Nanobody mutations against glycine cleavage system H protein

Target, the glycine cleavage system H protein of Thermoanaerobacter sp.: MEVLEGLYYSKDHEWVKVEGDKAYIGITDYAQHSLGNIVYIELPEVGAELSAGDVLGVVESVKAASDVYTPVDGKVLEVNNAIVDDPSLVNNDPYGSWMALVELKDKSQLDNLMTAEEYKKFLDEE

Starting nanobody, numbered sequentially rather than by an antibody scheme: QLQLVETGGGLVKPGGSLRLSCVVSGFNLDVYAMAWVRQAPGKELEWVSSIGDGRTRTYYEDSVKGRFTISTDNAKNTLYLQMSSLKPEDTAVYYCARLLFSAYSSTELISHWGQGTQVTVSS

This is the structural model for those sequences.
Amino acid sequence: MEVLEGLYYSKDHEWVKVEGDKAYIGITDYAQHSLGNIVYIELPEVGAELSAGDVLGVVESVKAASDVYTPVDGKVLEVNNAIVDDPSLVNNDPYGSWMALVELKDKSQLDNLMTAEEYKKFLDEE
Amino acid sequence: QLQLVETGGGLVKPGGSLRLSCVVSGFNLDVYAMAWVRQAPGKELEWVSSIGDGRTRTYYEDSVKGRFTISTDNAKNTLYLQMSSLKPEDTAVYYCARLLFSAYSSTELISHWGQGTQVTVSS
């Protein structure tokens, strides 16, 4: 399973890519592999104010439907409509297939997330 | 080390009620998504209900909606399934399950299971 350096990771297999006061959020390679072929994605509404732990969206595969949580507080600035149009992009390129871009409210929340090294260890221990 | 122990099954008449309990040990219930699944004699395992980790989102298989309620008591590290308006078709062994993540409508993403408790709905 691929784990990119320079991202933050949650125990629920979400990744966070920080760019200044903004962050992209998506699901990891482990998550898409576990779910199997993805056929439907629900994204949040632009302008939504999310708190850490809120449902960001839903990913449905041939195996299951799964809630995706935001690991951080933030206002939704953009959603990635390309993956709504073609959900298989998440299977093919999970780290390029971001779900939402949020305006970060509290960067200290990143301290609750794992580095790539910690996430690799977490996956090996699971 | 990890244990999931189901109790509360039994024999009940159609229309009756039961509450299943699942006491977990070796992990903190509120940090993992949990599910109830069941297996009737000679049938495949069927997903019944899920509850997300530390969240209030709950999901139900269509045939049990409005009749079953999944819940937790995090202080007791216990998962519940309140069943009402029971039907003969609900007869099965019911299992408490820990999920890999907050998935529903599937039995394929189960990481750990209990031993099960028998529910029999019969005249």

All structures and binding changes here are computed predictions, not laboratory measurements.

1. D53G is predicted to destabilize the complex. In the starting nanobody, which serves as the template, Asp53 of CDR2 forms a salt bridge with target Lys11 but also lies near the like-charged target Asp12. Glycine removes both attraction and repulsion, and the mutant cannot be placed reliably. In this setting the salt bridge may be worth more than the repulsion costs. The template is unchanged.

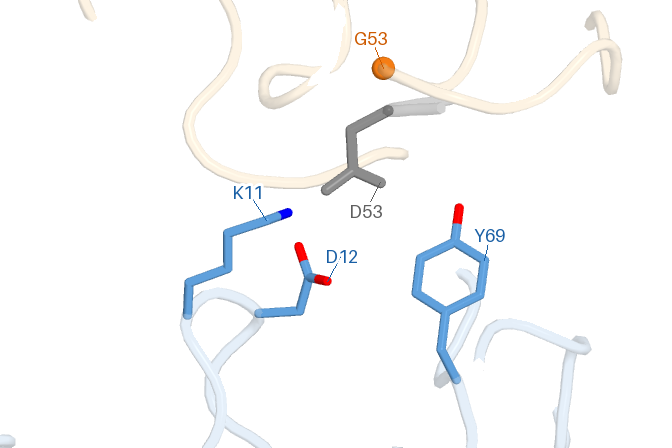
D53G overlaid on the template's pose near target Lys11, Asp12 and Tyr69, with the old side chain gray, the new residue orange and target residues blue. Throughout, dashed lines are the polar contacts of just the one model drawn; some don't hold up in repeat predictions, and the text doesn't count them.

2. With Y104R + L109Q, computed binding drops sharply. In CDR3, Tyr104 rests against target Ala65 and pairs with its backbone, while Leu109 grazes target Ser34, Leu35 and Ala64. The mutant has no dependable binding geometry. Charged and polar replacements may suit this largely nonpolar patch poorly, although their effects are not separated here. Neither is kept.

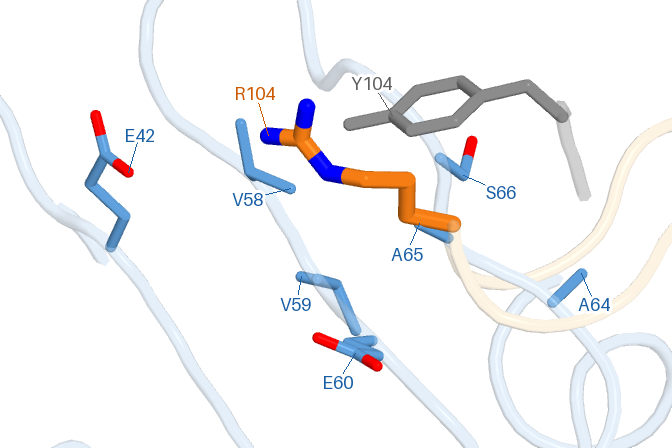
Y104R superimposed on the template's pose, with target Glu42, Val58, Glu60, Ala65 and Ser66.

3. L109T alone is predicted to be very damaging and is discarded. Binder Leu109 makes only glancing contact with the target, yet with threonine the model finds no convincing placement. The shorter, more polar side chain may fail to cover target Leu35 or to support CDR3, but such light contacts do not explain the size of the loss.

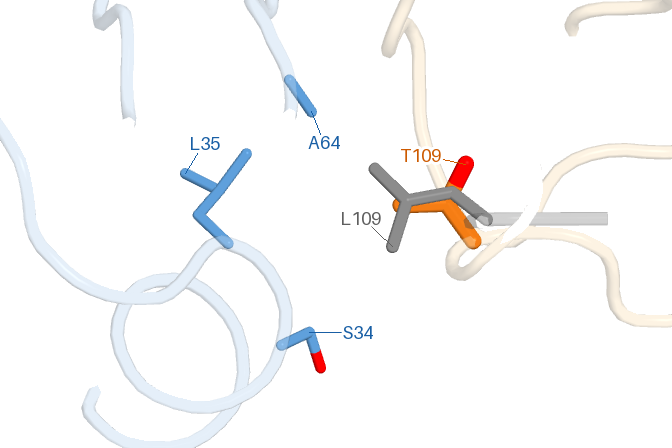
L109T beside target Ser34, Leu35 and Ala64.

4. The calculation favors S102P. Ser102 in CDR3 pairs with the backbone of target Asp67 and hydrogen-bonds to target Tyr69. Proline gives up the latter bond but retains the pairing, adds a backbone hydrogen bond to target Ser66, and lies against target Asp12, Asp67 and Tyr69. Binder Asp53 now hydrogen-bonds to that tyrosine instead. The proline ring plausibly fills space while steadying the loop along the target strand. This mutant becomes the template.

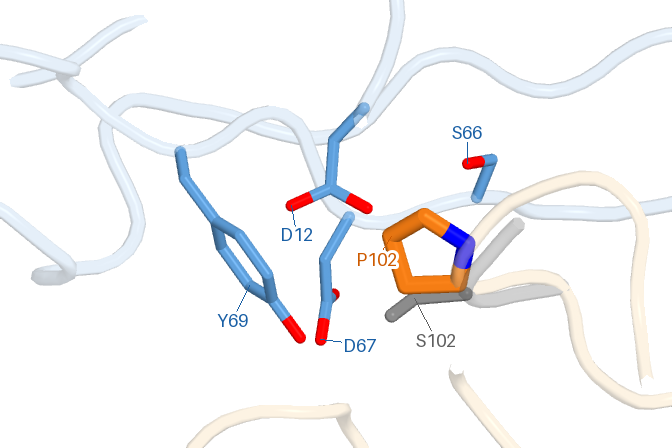
S102P among target Asp12, Ser66, Asp67 and Tyr69.

5. V31L + F101L is predicted to stabilize the complex. In CDR1, Leu31 touches target Lys11 as valine does and adds a backbone hydrogen bond to it. In CDR3, Leu101 keeps the phenylalanine's contacts with target His13 and Leu35 but not those with Ser34 and Ser66, and binder Pro102 leaves target Asp12. An aliphatic chain may fit here more easily than a ring, or the gain may come from CDR1. Both mutations enter the template.

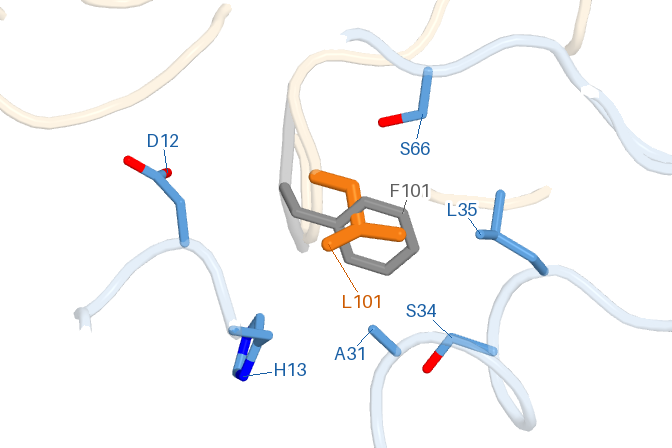
F101L with target His13, Ser34, Leu35 and Ser66.

6. G52N is strongly disfavored by the calculation. Gly52 in CDR2 only brushes target Tyr69, whereas asparagine hydrogen-bonds to it, as does binder Tyr59 in this mutant. Despite these and other gains, binder Leu31 loses its packing on target Lys11, binder Asp53 its salt bridge, and binder Pro102 its backbone pairing with target Asp67. A side chain here seems to push the neighboring loops out of position, so glycine stays.

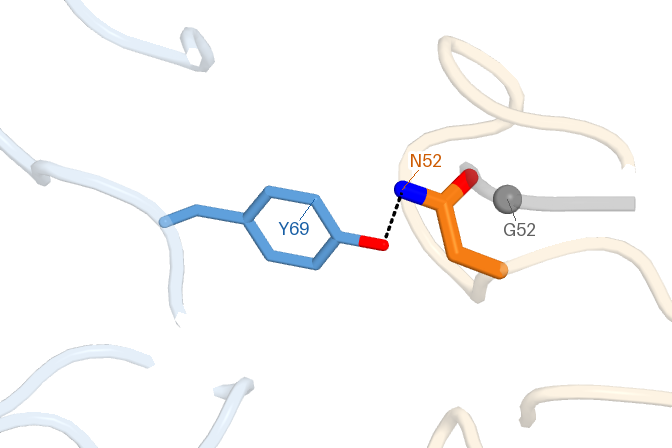
G52N next to target Tyr69.

7. P102T sends computed binding far down. Threonine preserves the backbone hydrogen bond to target Ser66 but loses the pairing with target Asp67 and the packing against Asp67 and Tyr69. New contacts appear at target Ser34 and Glu126, while binder Leu31 and Arg57 stop packing against target Lys11 and Val55, respectively. The result suggests that proline's shape and rigidity help seat the loop, and the template retains it.

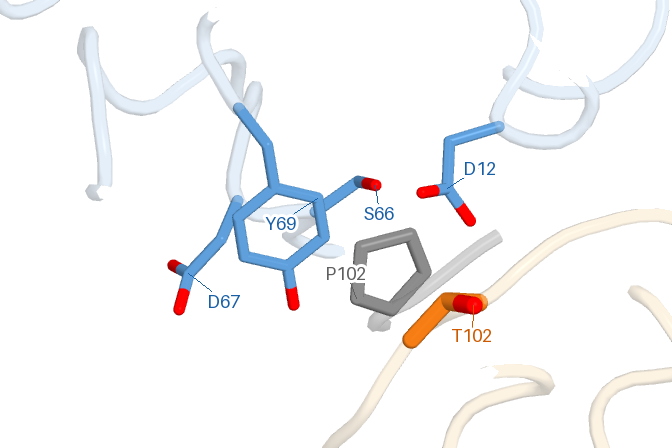
P102T with target Asp12, Ser66, Asp67 and Tyr69.

8. D53I + E108D is predicted to destabilize the complex severely. Binder Ile53 merely skims target Asp12, giving up aspartate's salt bridge to target Lys11 and its hydrogen bond and packing with target Tyr69. In CDR3, the shorter Asp108 still rests on target Lys63. The contacts point toward a bulky nonpolar group being ill suited to the charged site around binder position 53, but neither mutation is isolated. Both are dropped.

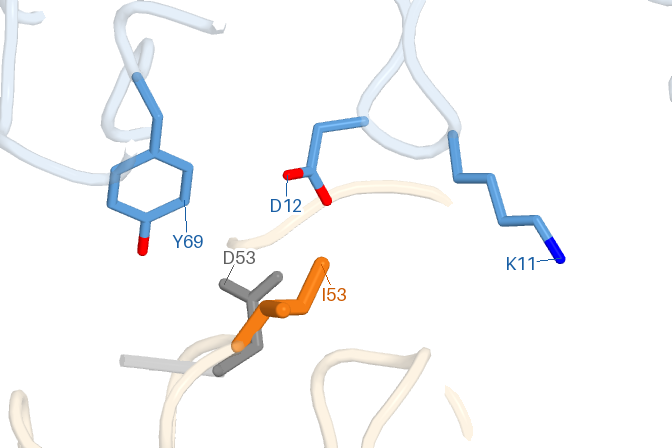
D53I near target Lys11, Asp12 and Tyr69.

9. For A103H + Y104F, the predicted damage is large. Binder Ala103 sits lightly against target residues Ala64 to Ser66, and binder Tyr104 packs along the same stretch while pairing with the Ala65 backbone. The mutant's position on the target is uncertain. Histidine may crowd this close approach, or the tyrosine hydroxyl may be missed. The template stands.

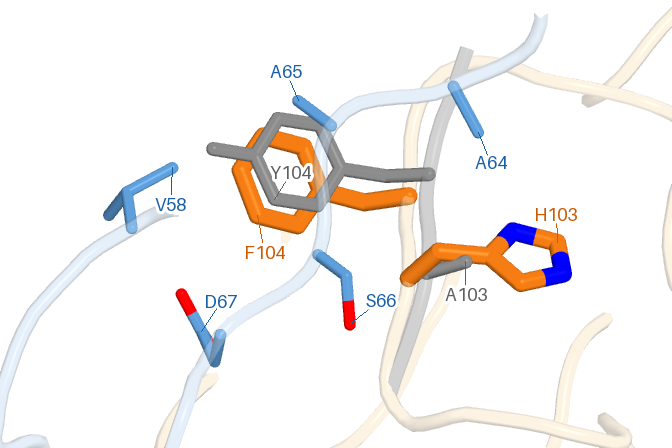
A103H + Y104F alongside target Val58 and Ala64 to Asp67.

10. Computed binding falls steeply with L31V + S106Y, which is not kept. Ser106 in CDR3 hydrogen-bonds to the backbone of target Lys63 and nestles against target Ala64, while binder Leu31 contacts target Lys11. No trustworthy arrangement emerges for the mutant. Since earlier templates accommodate Val31, the likelier cause is a tyrosine too large to take over serine's short-range bond.

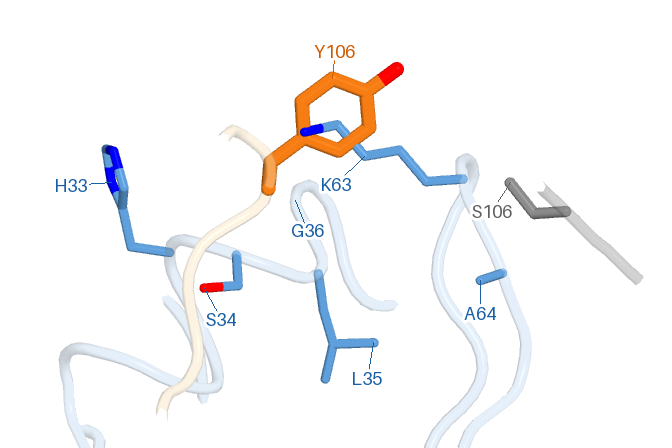
S106Y laid onto the template's pose, near target His33 to Gly36, Lys63 and Ala64.

11. T56G + L101M is predicted to be advantageous. Binder Met101 keeps the contact with target Leu35 and trades target His13 for Ala31 and Ser66. In CDR2, Thr56 has no consistent partner, and its glycine replacement just reaches target Gly53 and Tyr69. Neighboring binder Arg55 gains a salt bridge to target Asp54 and a hydrogen bond to the target Ala52 backbone, while the backbone of binder Leu100 bonds to target His13. Glycine may let CDR2 settle closer, and flexible methionine may follow the nonpolar surface better. The pair shares the credit and joins the template.

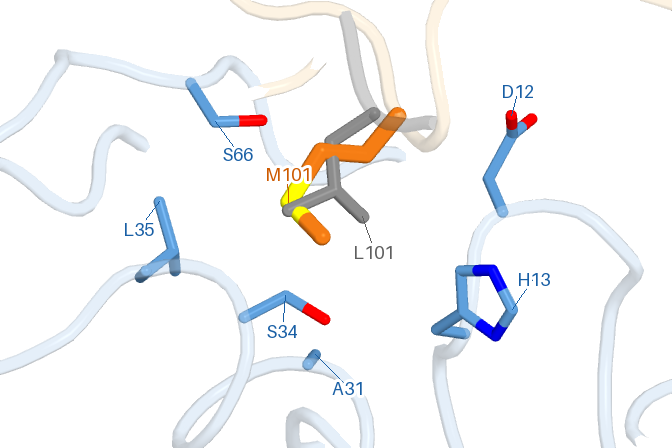
L101M among target His13, Ala31, Ser34, Leu35 and Ser66.

12. L31D is predicted to be tolerated, with computed binding essentially unchanged. Binder Leu31 offers target Lys11 packing and a backbone hydrogen bond, and aspartate replaces these with a salt bridge. The exchange appears about even, perhaps because charge pairs near solvent gain little over their interactions with water. The template keeps leucine.

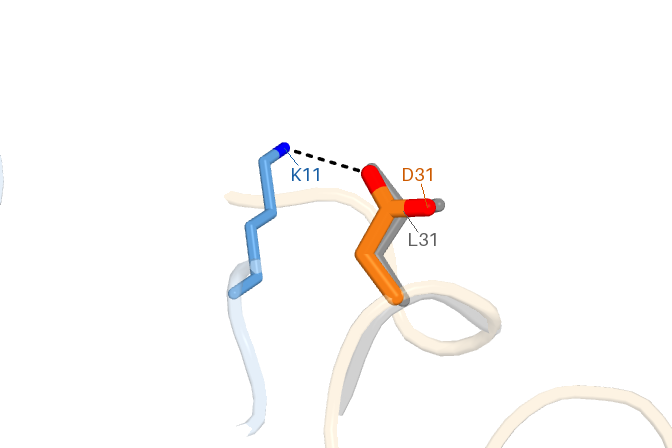
L31D beside target Lys11.

13. The calculation heavily disfavors Y32H + Y104W. In CDR1, Tyr32 lightly touches target Phe122, whereas histidine leans on target Glu126. Binder Trp104 retains the backbone pairing and packing with target Ala65 but loses target Ser66. Contacts form elsewhere with target Tyr69 and Glu126, yet target Lys11 loses its hydrogen bond to binder Leu31 and its salt bridge to binder Asp53. Either mutation could be shifting the nanobody across the surface, and neither is carried forward.

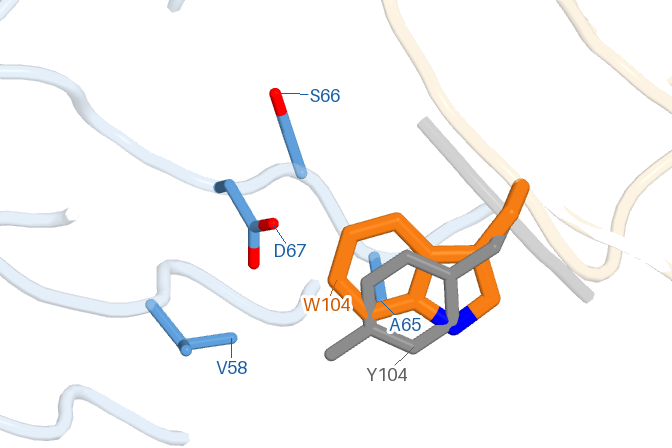
Y104W with target Val58, Ala65, Ser66 and Asp67.

14. D53G, now made on the current template, raises computed binding. Losing the aspartate ends the salt bridge to target Lys11 and the repulsion from target Asp12, which now hydrogen-bonds to the backbone of binder Gly54. Binder Tyr59 gains a hydrogen bond to target Tyr69, and binder Tyr32 packs against target Phe122. Meanwhile binder Leu31 releases target Lys11, and binder Leu100 loses its bond to target His13. The result reverses that of mutant 1, possibly because the intervening mutations anchor the nanobody well enough to make the salt bridge dispensable. This mutant becomes the template.

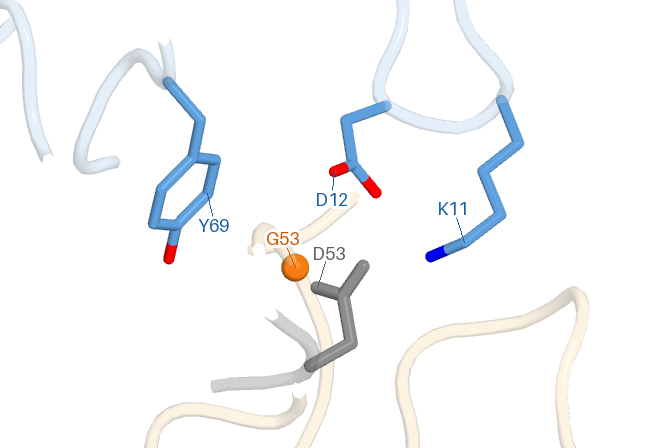
D53G with target Lys11, Asp12 and Tyr69.

15. G54L + P102N is predicted to be highly destabilizing. Binder Leu54 contacts target Lys11 in place of glycine's backbone bond to target Asp12, and binder Arg55 loses its salt bridge to target Asp54. Binder Asn102 hydrogen-bonds to target Ser66 and the Asp67 backbone but lacks proline's packing against Asp12. Glycine and proline both have unusual backbone preferences, so either replacement could distort its loop. Both are set aside.

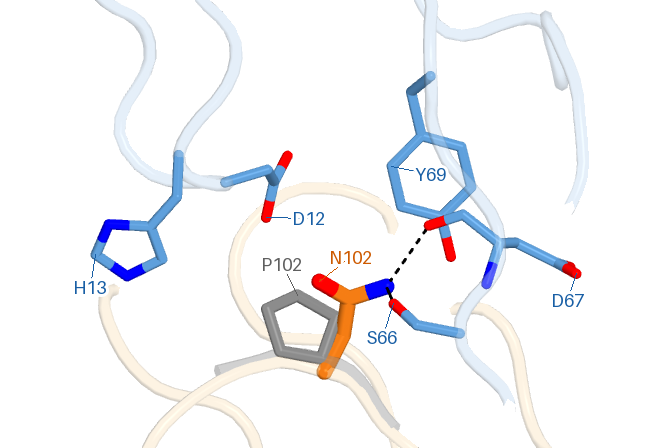
P102N among target Asp12, His13, Ser66, Asp67 and Tyr69.

16. R57K leaves computed binding about level. Lysine in CDR2 preserves arginine's salt bridge with target Asp67 and its packing on target Val55, losing the contact with target Tyr69. A long, positively charged side chain appears sufficient here. Arg57 remains in the template.

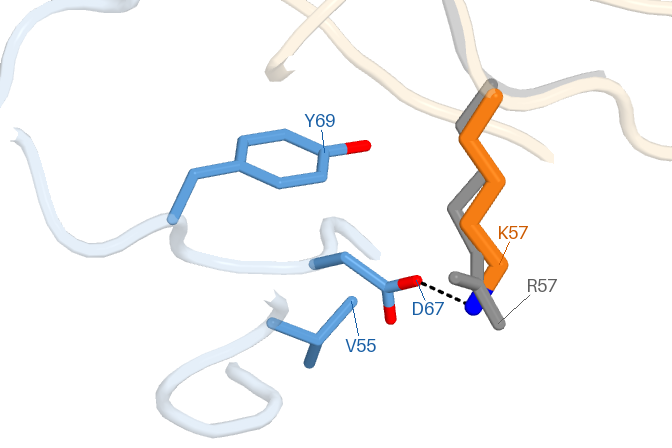
R57K beside target Val55, Asp67 and Tyr69.

The best design overall is mutant 14, which carries V31L + D53G + T56G + F101M + S102P relative to the start. Its interface is modelled with confidence, and its predicted binding is far better than that of the starting nanobody.

Final sequence: QLQLVETGGGLVKPGGSLRLSCVVSGFNLDLYAMAWVRQAPGKELEWVSSIGGGRGRTYYEDSVKGRFTISTDNAKNTLYLQMSSLKPEDTAVYYCARLLMPAYSSTELISHWGQGTQVTVSS

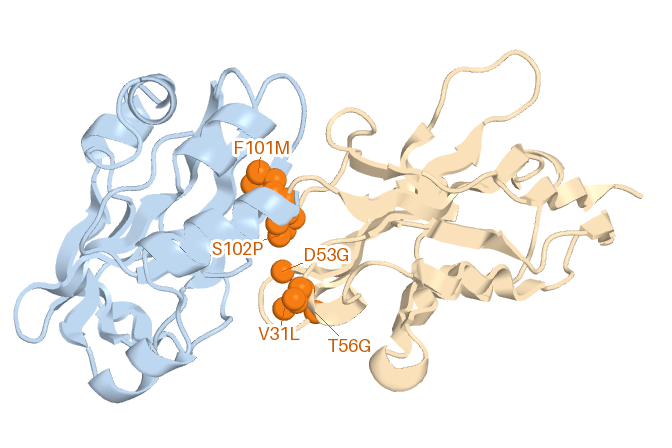
The whole final complex, with the target pale blue, the nanobody pale orange and side chains that differ from the start as orange spheres.

The predictions favor a binder whose CDR3 lies closely along target Lys63 to Asp67. Proline is the best residue tried at binder position 102, with Tyr104 pairing with the target Ala65 backbone and a small Ser106 bonding to that of target Lys63. A flexible nonpolar side chain at binder position 101 appears to suit target Ala31 and Leu35, though it is only tested alongside other mutations. Leucine is strongly preferred to threonine at binder position 109.

In CDR2, the calculation favors positive charges at 55 and 57 facing target Asp54 and Asp67, with lysine tolerated at 57, and binder Tyr59 bonding to target Asp67 and Tyr69. The favored loop has glycine at 52, 53, 54 and 56, although Gly53 helps only in the later template. CDR1 position 31 accepts leucine or aspartate about equally.

The predictions argue against asparagine at binder position 52 and threonine at 102. Paired mutations also caution against replacing binder Tyr104 or adding bulk at 53, 54, 103 or 106. New hydrogen bonds do not ensure a predicted gain when established contacts are lost to make them.